# Mutational analysis of a minibinder against a glycosylhydrolase

The starting design is a 66-residue minibinder that lays two helices and a C-terminal loop against a largely helical surface of its target, a glycosylhydrolase.

Target sequence: MSFYSEHVRSDLTQREAGYVNHPSDRGGPTKYGITEKVARKHGYTGDMRDFPLDLADQILEHEYVEEPGFDLVAVLSVKVAKELVDTGVNCGTNTAAMFFQRVLNVMNGKGAFWPELKVDGQIGRASIAAFRAYLDRRGAQGGELVMLRALNSLQGARYVSIAENIPDNEDFVFGWFANRVVI

Starting design: QEKIFKSQEEFNKAMRPLFFLFRKAMRAGDNDDEAQKLMAEMFKLMKDYAKDYGLKPDDPALYSFM

Here is the predicted structure of the unmutated complex.
């Protein structure tokens, strides 16, 4: 089974829910998280209520896993790849990939342990080699945990930044961190 | 007043607008006005749901959409 089918599909399709045509969703009719526009781009011509799960799986895997390179990360750590997918769903896959590259850079010993990565959101051979060197240096389990904590910290910092200009919501901001930021 | 939701499915459908608002706000980039508007709409809806379902503001159910 692929990384997507074993670790991503169920959670992602549940979160996106079935058919939606809500006024606040500017993308129009959506099923499984796929907008009508994206579905038409991939050749689907039917009613979005009938949008097939098999096509949704192909699009979701391509957009959220393969294009950002998170399937390559999964070869070294399924848990880190799952975190990157989750961040990618919420914040965008480019943002998630850049977070990953930034964490590797700040621990590279001024390039002594692995070369400085270009923070471009493109996870390729250089990013994977850096992550392998990171895990070799820090240990598979200990390095994995620290990477997860660092990625969660960056996501949490983004939450604070957005909330800074939305007063009178402090109880829900508290609930946001209490329920969604893992330490 | 009794909670009006009959099933977990109906509760989850009510939460989907929260997910779309959250995701759009997080992806608004440097458009601070758009991000603030979307997040404010999300919090307003969360306040309404907390009242309708008798939930405290930090109840895990309110954040299941994230």
């Amino acid at each position: 089974m692929s990384f997507y089918s074993e670790h991503v599909r169920s959670d992602l399709t549940q979160r996106e829910a079935g058919y939606v045509n809500h006024p606040s969703d500017r993308g129009g009719p959506t099923k499984y998280g796929i907008t009508e526009k994206v579905a038409r781009k991939h050749g689907y011509t039917g009613d979005m209520r009938d949008f097939p799960l098999d096509l949704a799986d192909q699009i979701l895997e391509h957009e959220y896993v393969e294009e950002p390179g998170f399937d390559l990360v999964a070869v070294l750590s399924v848990k880190v790849a799952k975190e990157l997918v989750d961040t990618g769903v919420n914040c965008g896959t480019n943002t998630a990939a850049m977070f990953f590259q930034r964490v590797l850079n700040v621990m590279n010993g001024k390039g002594a342990f692995w070369p400085e990565l270009k923070v471009d959101g493109q996870i390729g051979r250089a990013s994977i080699a850096a992550f392998r060197a990171y895990l070799d240096r820090r240990g598979a389990q200990g390095g994995e945990l620290v990477m997860l904590r660092a990625l969660n910290s960056l996501q949490g910092a983004r939450y604070v930044s957005i909330a800074e200009n939305i007063p009178d919501n402090e109880d829900f901001v508290f609930g946001w961190f209490a329920n969604r930021v893992v330490i | 007043q009794e909670k009006i939701f009959k099933s977990q499915e109906e509760f989850n459908k009510a939460m989907r607008p929260l997910f779309f608002l959250f995701r759009k706000a997080m992806r608004a980039g440097d458009n601070d006005d758009e991000a603030q508007k979307l997040m404010a709409e999300m919090f307003k809806l969360m306040k309404d749901y907390a009242k309708d379902y008798g939930l405290k503001p930090d109840d895990p159910a309110l954040y299941s959409f994230m």

The binder's first helix runs past target Glu16 and Val89 to Gly92, ending near target Arg158. Its second helix covers a hydrophobic patch formed by target Ile162, Ile166 and Phe172, and its C-terminal loop follows the target from Asp171 to Arg180. All structures and effects on binding described here are computational predictions, and none has been measured. Each mutant is built on, and compared with, the best design so far, called the parent sequence.

## The salt bridge and the C-terminal loop

The first mutant carries glutamate in place of Arg23 and glutamine in place of Tyr63. Arg23 forms a salt bridge with target Glu16, while Tyr63 hydrogen-bonds to the backbone of target Phe172 and lies against Gly175, Trp176, Asn179 and Arg180. Against the starting design, this mutant loses heavily on predicted affinity and is discarded. It cannot be placed reliably on the target. Charge repulsion and loss of the aromatic ring are both plausible causes, but their effects cannot be separated.

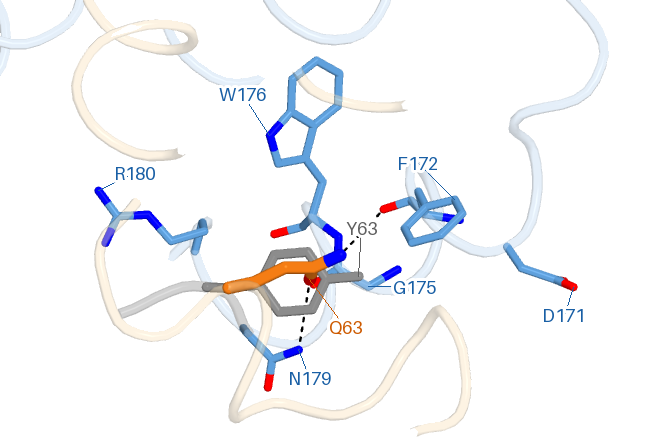
Glutamine (orange) in place of Tyr63 (gray), with target residues including Phe172, Trp176 and Asn179 in blue. Each close-up shows one of several predicted models, with close polar atoms joined by dashes; only those that persist from model to model count as bonds in the text.

The next mutation puts glutamine in place of Met66, the terminal residue, which rests on target Trp176 and Arg180. In the computational screen, it is predicted to strengthen binding, and the mutant becomes the parent sequence. Gln66 only grazes target Asp11, Asp86 and Val89, while binder Ala35 and Met39 gain contacts with target Ile162 and Tyr159, respectively. The benefit may therefore come from the way the helices settle.

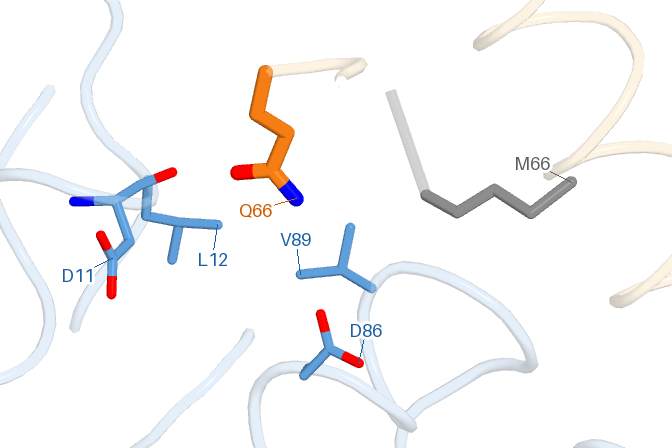
Glutamine in place of Met66 near target Asp11, Asp86 and Val89, with the old binder laid onto the new pose.

## The helices and their adjoining loops

Isoleucine in place of Phe43 is paired with glutamine in place of Lys47. Phe43 sits among target Tyr159, Ala163, Ile166, Asn169, Phe172 and Val173; Lys47 lies on target Phe172 and hydrogen-bonds to Asn169 and the Asp168 backbone. The pair renders the binder neither more nor less potent in predicted binding and is not kept. Ile43 reaches only target Ile166, Asn169 and Phe172, and Gln47 gives up the bond to Asp168. However, the pose shifts, bringing binder Phe19 onto target Trp176 and Arg180, which may compensate.

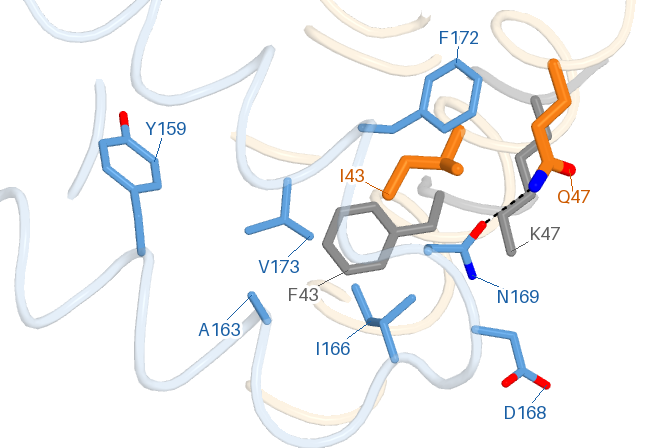
Isoleucine in place of Phe43 and glutamine in place of Lys47, beside target Ile166, Asp168, Asn169 and Phe172.

Glutamine in place of Lys47 appears again, now with tyrosine in place of Gly29, a residue between the helices that skims target Arg158 and Ile162. In this mutant, modelled binding is diminished. Tyr29 lies against target Thr95 and Arg158, while Gln47 retains target Phe172 but none of the lysine's hydrogen bonds. Either those lost bonds or the bulky ring in the loop could be responsible.

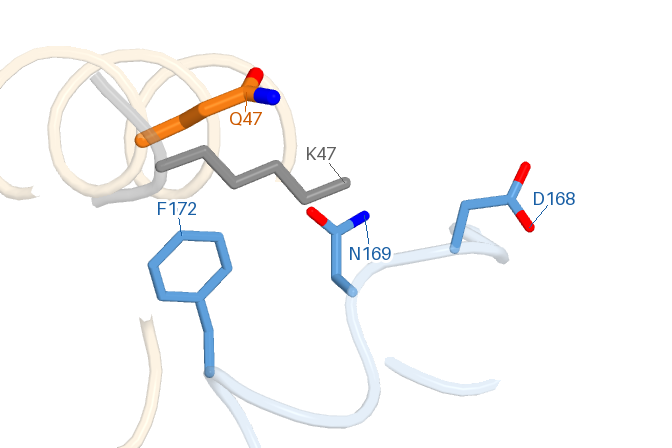
Glutamine in place of Lys47, with target Asp168, Asn169 and Phe172.

Leucine in place of Phe11 and alanine in place of Lys13 alter first-helix positions that have no lasting contact with the target. They yield a binder expected to grip about as firmly as the parent sequence, which is retained. The new residues also stay clear of the target, which probably explains the tolerance.

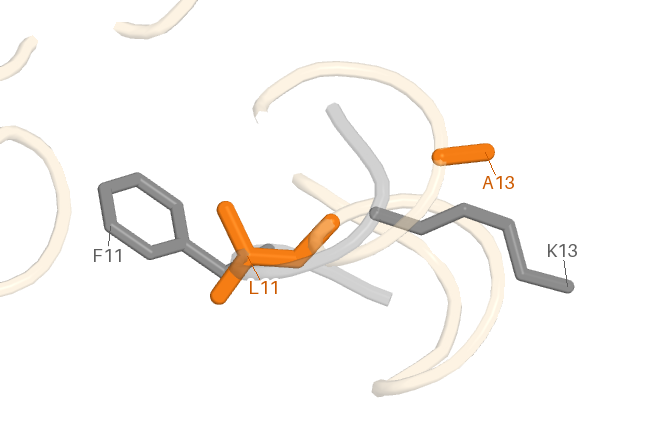
Leucine in place of Phe11 and alanine in place of Lys13, with no target residue near enough to draw.

Glycine in place of Gln36 removes a second-helix side chain that rests on target Asn165 and Ile166. For this mutation, predicted binding is much lower. Gly36 hardly reaches the target, and binder Met39 loses contact with target Tyr159 and Ala163. The glutamine may help seat this end of the helix, and glycine may also destabilize the helix itself.

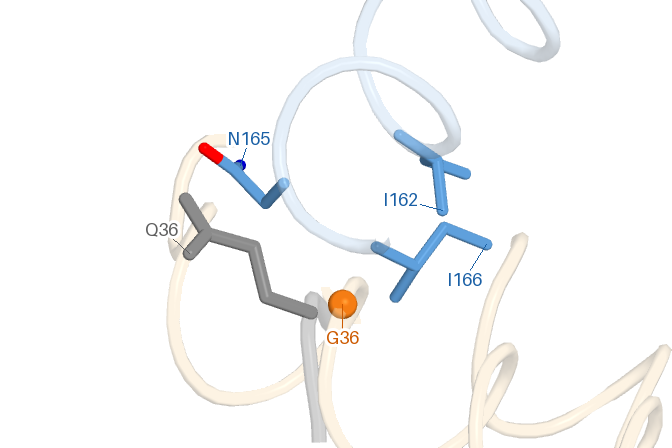
Glycine in place of Gln36, facing target Ile162, Asn165 and Ile166.

Alanine in place of Gln66 shortens the terminal side chain, which only brushes the target. Against the parent sequence, the mutant ties on computed affinity, so glutamine stays. Ala66 makes a backbone hydrogen bond to target Arg180. The tie suggests that the earlier gain here owes more to removing methionine than to adding an amide.

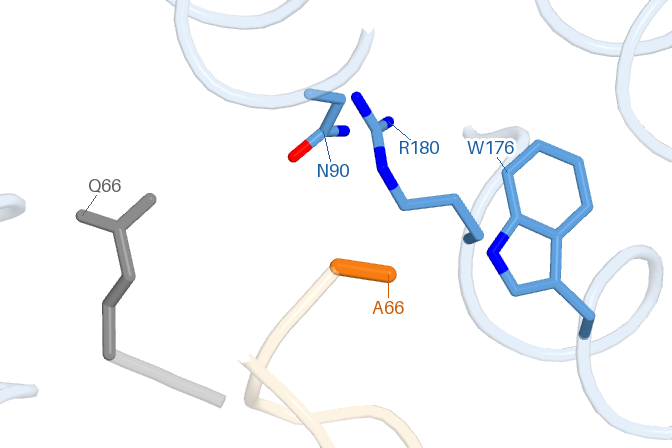
Alanine in place of Gln66 near target Asn90, Trp176 and Arg180, with the old binder laid onto the new pose.

Phenylalanine in place of Met26 is combined with tyrosine in place of Gln36. Met26 touches target Cys91, Arg158 and Tyr159, and Gln36 touches target Asn165 and Ile166. The screen predicts that the pair greatly weakens binding. Both rings find partners: Phe26 adds target Asn90 and Ile162, and Tyr36 hydrogen-bonds to target Asn165. Yet the binder moves, and its Phe22 leaves target Asn90 and Tyr159, suggesting that the added bulk is accommodated at the expense of existing packing.

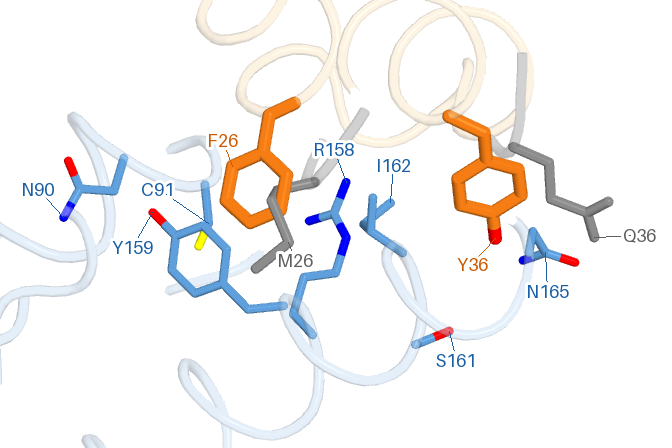
Phenylalanine in place of Met26 and tyrosine in place of Gln36, with target Cys91, Arg158, Tyr159, Ile162 and Asn165.

## The contacts around target Arg158 and Glu16

Isoleucine in place of Gly29 adds a branched side chain where the loop lightly meets target Arg158 and Ile162. It renders the binder more potent in predicted binding and is carried forward. Ile29 lies against target Arg158, which also gains a hydrogen bond to the backbone of binder Ala25, and binder Arg23 regains its salt bridge with target Glu16. Isoleucine plausibly suits the aliphatic stem of Arg158. Contact alone does not assure a gain, since tyrosine also reaches this arginine in the earlier double mutant.

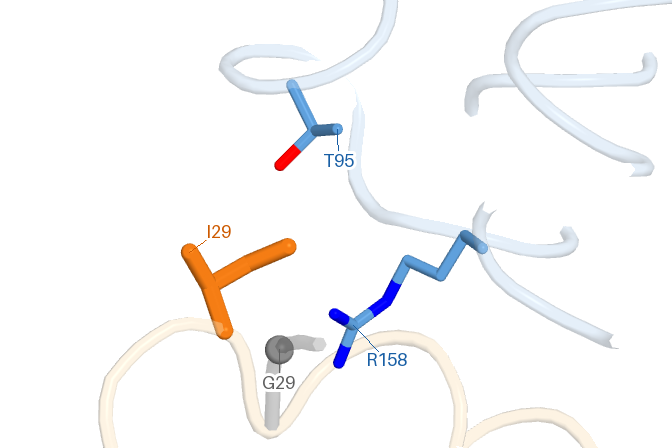
Isoleucine in place of Gly29, beside target Thr95 and Arg158.

Histidine in place of Phe19 comes with serine in place of Ala50. Phe19 lies against target Arg15 and Glu16, and Ala50 against target Phe172. In this mutant, computed binding is enhanced, and both mutations enter the parent sequence. His19 hydrogen-bonds to target Glu16, while Ser50 keeps the alanine's contact. A polar ring may suit this charged patch better, although neither mutation is tested alone.

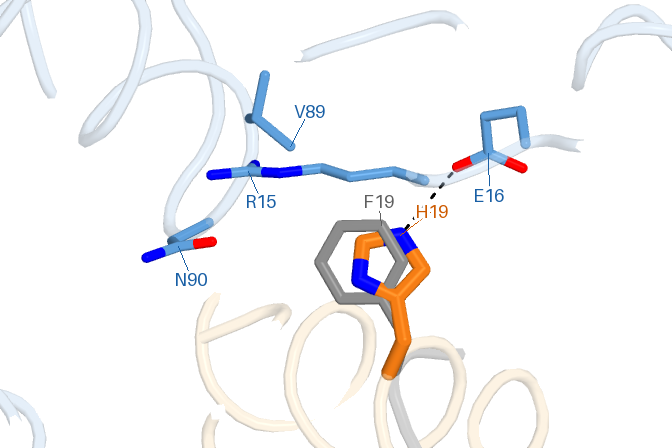
Histidine in place of Phe19, with target Arg15, Glu16, Val89 and Asn90.

## The surface around target Phe172

Leucine in place of Phe43 replaces the ring that spans the target's hydrophobic patch from Tyr159 to Val173. It yields a binder predicted to grip far less firmly than the parent sequence. Leu43 loses target Tyr159, Ala163 and Val173, and binder Ser50 and Leu62 come away from target Phe172. Isoleucine makes the same local contacts without a penalty, so the missing ring does not by itself explain the result. Side-chain shape, or that mutant's different parent, accompanying mutation and shifted pose, may account for the difference.

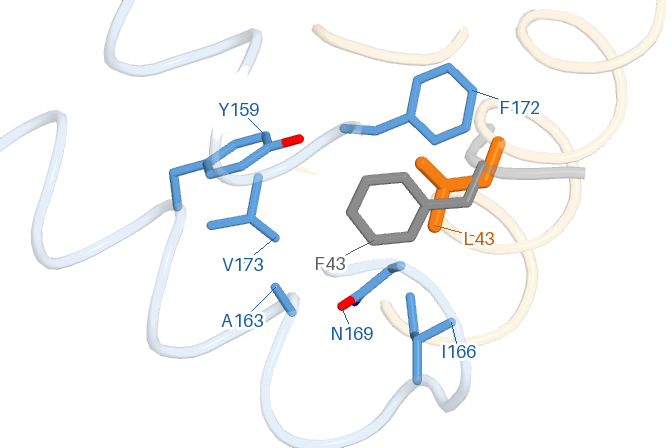
Leucine in place of Phe43, among target Tyr159, Ala163, Ile166, Asn169, Phe172 and Val173.

Serine in place of Tyr63 keeps a hydroxyl but removes the ring lying on target Gly175, Trp176 and Asn179. For this mutation, expected binding is far lower, and no dependable bound arrangement emerges. Serine is presumably too short both to cover that surface and to reach the backbone of target Phe172. This is consistent with the first mutant, which also lacks the tyrosine.

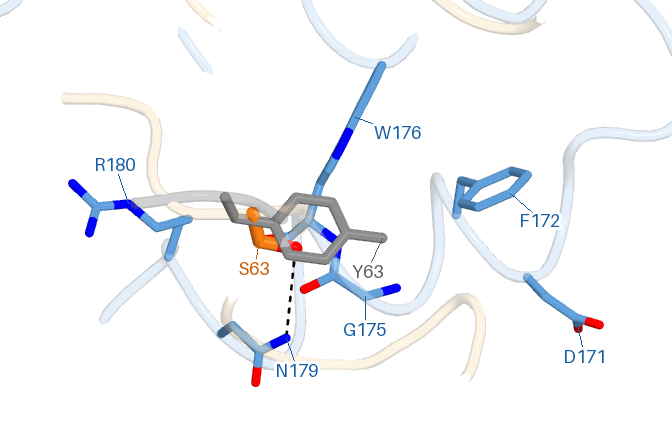
Serine in place of Tyr63, with target Phe172, Gly175, Trp176 and Asn179.

## The polar contacts of the first helix

Threonine in place of Asn12 changes a residue that hydrogen-bonds to the backbone of target Gln14. The mutant ties with the parent sequence on predicted affinity and is not adopted. Thr12 makes only a glancing contact with target Arg15, so this peripheral hydrogen bond appears dispensable.

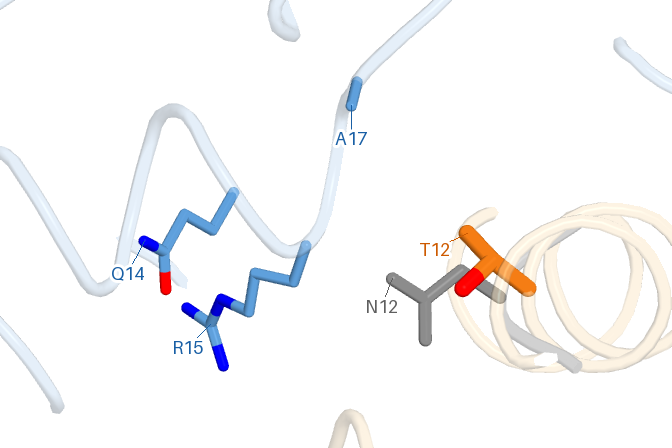
Threonine in place of Asn12, near target Gln14, Arg15 and Ala17.

Leucine in place of Glu2 is paired with glutamine in place of Arg27. Glu2 has no stable partner on the target, whereas Arg27 hydrogen-bonds to target Tyr64 and the Val89 backbone and rests on Cys91 and Gly92. In the screen, the pair is predicted to strengthen binding, and both mutations are kept. Gln27 preserves these contacts except the bond to Tyr64, and Leu2 remains off the interface. The contacts do not explain the gain, and neither mutation can be credited individually.

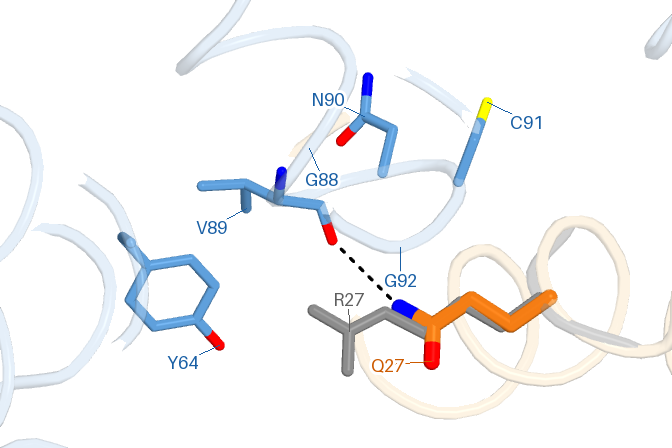
Glutamine in place of Arg27, with target Tyr64, Val89, Cys91 and Gly92.

## The target surface from Tyr159 to Ile166

Leucine in place of Met39 alters a side chain lodged among target Tyr159, Ile162, Ala163 and Ile166. It renders the binder much less potent in modelled binding. Leu39 keeps target Ile162 and Ile166 and adds Trp176, but misses Tyr159 and Ala163. Binder Ala25 and Ala28 also lose their backbone hydrogen bonds to target Arg158. The flexible, unbranched methionine probably reaches into a space that leucine cannot fill.

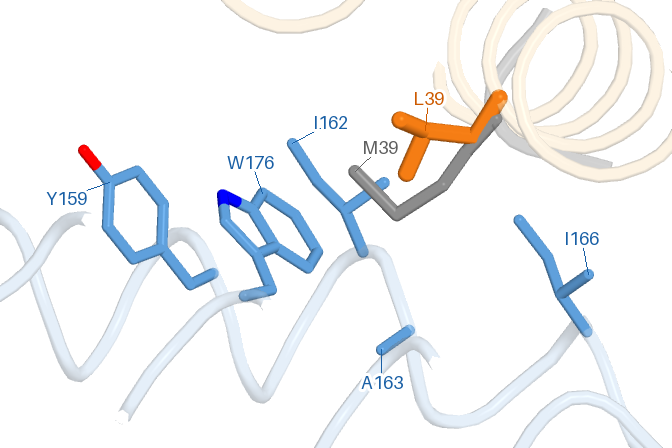
Leucine in place of Met39, among target Tyr159, Ile162, Ala163, Ile166 and Trp176.

Phenylalanine in place of Gln36 brings a ring to the position facing target Asn165 and Ile166. In this mutant, predicted binding is diminished. Phe36 exchanges target Ile166 for Ile162, and binder Phe43 loses target Val173. Glycine, tyrosine and phenylalanine all give up close packing with Ile166, which suggests that glutamine has the shape this site prefers.

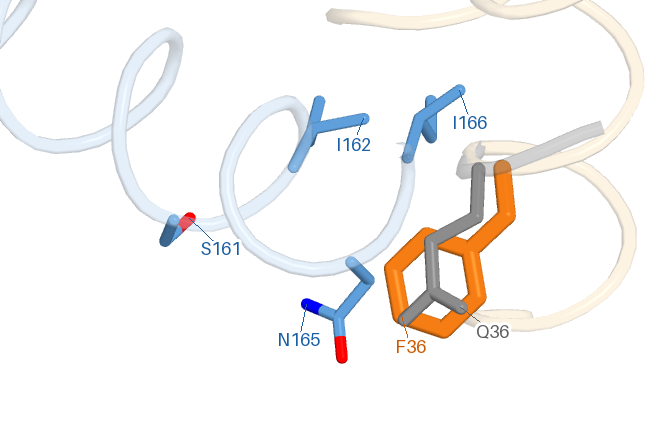
Phenylalanine in place of Gln36, with target Ser161, Ile162, Asn165 and Ile166.

Aspartate in place of Phe22 is combined with isoleucine in place of Ala25. Phe22 nestles against target Asn90, Tyr159 and Trp176, and the Ala25 backbone hydrogen-bonds to target Arg158. The pair yields a binder expected to grip far less firmly, and its position on the target is left uncertain. Burying a charge among aromatic residues is a likely cause, although crowding by the isoleucine may contribute.

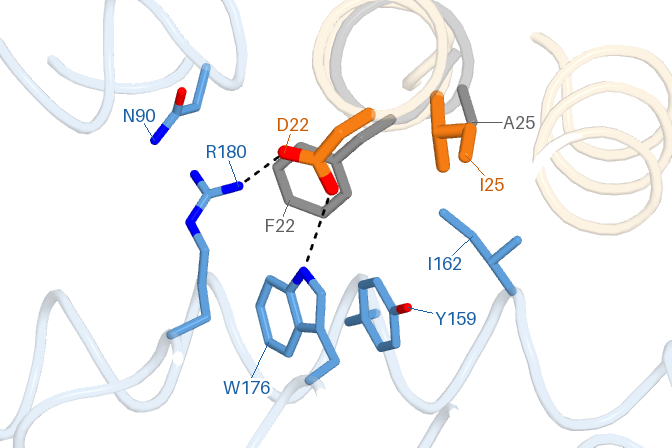
Aspartate in place of Phe22 and isoleucine in place of Ala25, near target Asn90, Tyr159, Ile162 and Trp176.

## The interface as a whole

The best design overall carries Leu2, His19, Gln27, Ile29, Ser50 and Gln66. It is predicted to bind far better than the starting design, and its interface is modelled with confidence.

Final design: QLKIFKSQEEFNKAMRPLHFLFRKAMQAIDNDDEAQKLMAEMFKLMKDYSKDYGLKPDDPALYSFQ

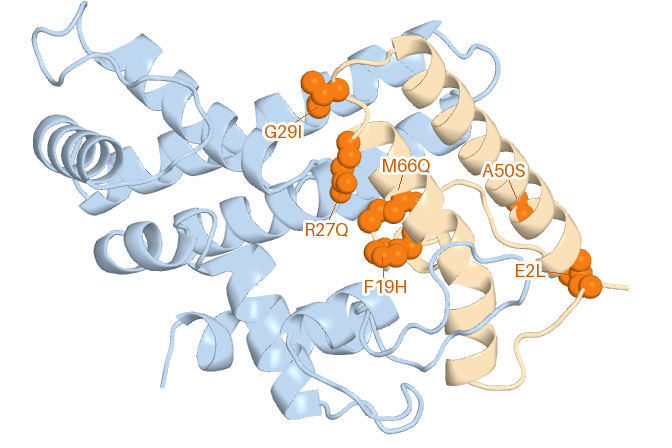
The final complex, with the target in pale blue, the binder in pale orange and the side chains that differ from the start as orange spheres.

The predictions favor a hydrophobic core in which binder Phe22, Met26, Met39 and Phe43 cover target Tyr159, Ile162, Ile166, Phe172 and Trp176, with binder Gln36 at its edge and Tyr63 anchoring the C-terminal loop. Single mutations support glutamine at 36, methionine at 39, tyrosine at 63 and phenylalanine over leucine at 43, although isoleucine is tolerated there in one combination. The evidence for Phe22, Met26, the Arg23 salt bridge and the Lys47 hydrogen bonds is less direct, since it comes from double mutants.

Around this core, the predictions favor isoleucine at binder position 29 against target Arg158, and glutamine or alanine at 66. With less certainty, they favor histidine at 19 facing target Glu16 and glutamine at 27 facing the backbone of target Val89. They argue against glycine or an aromatic ring at 36, leucine at 39 or 43, a small polar residue at 63 and, tentatively, acidic side chains at 22 and 23.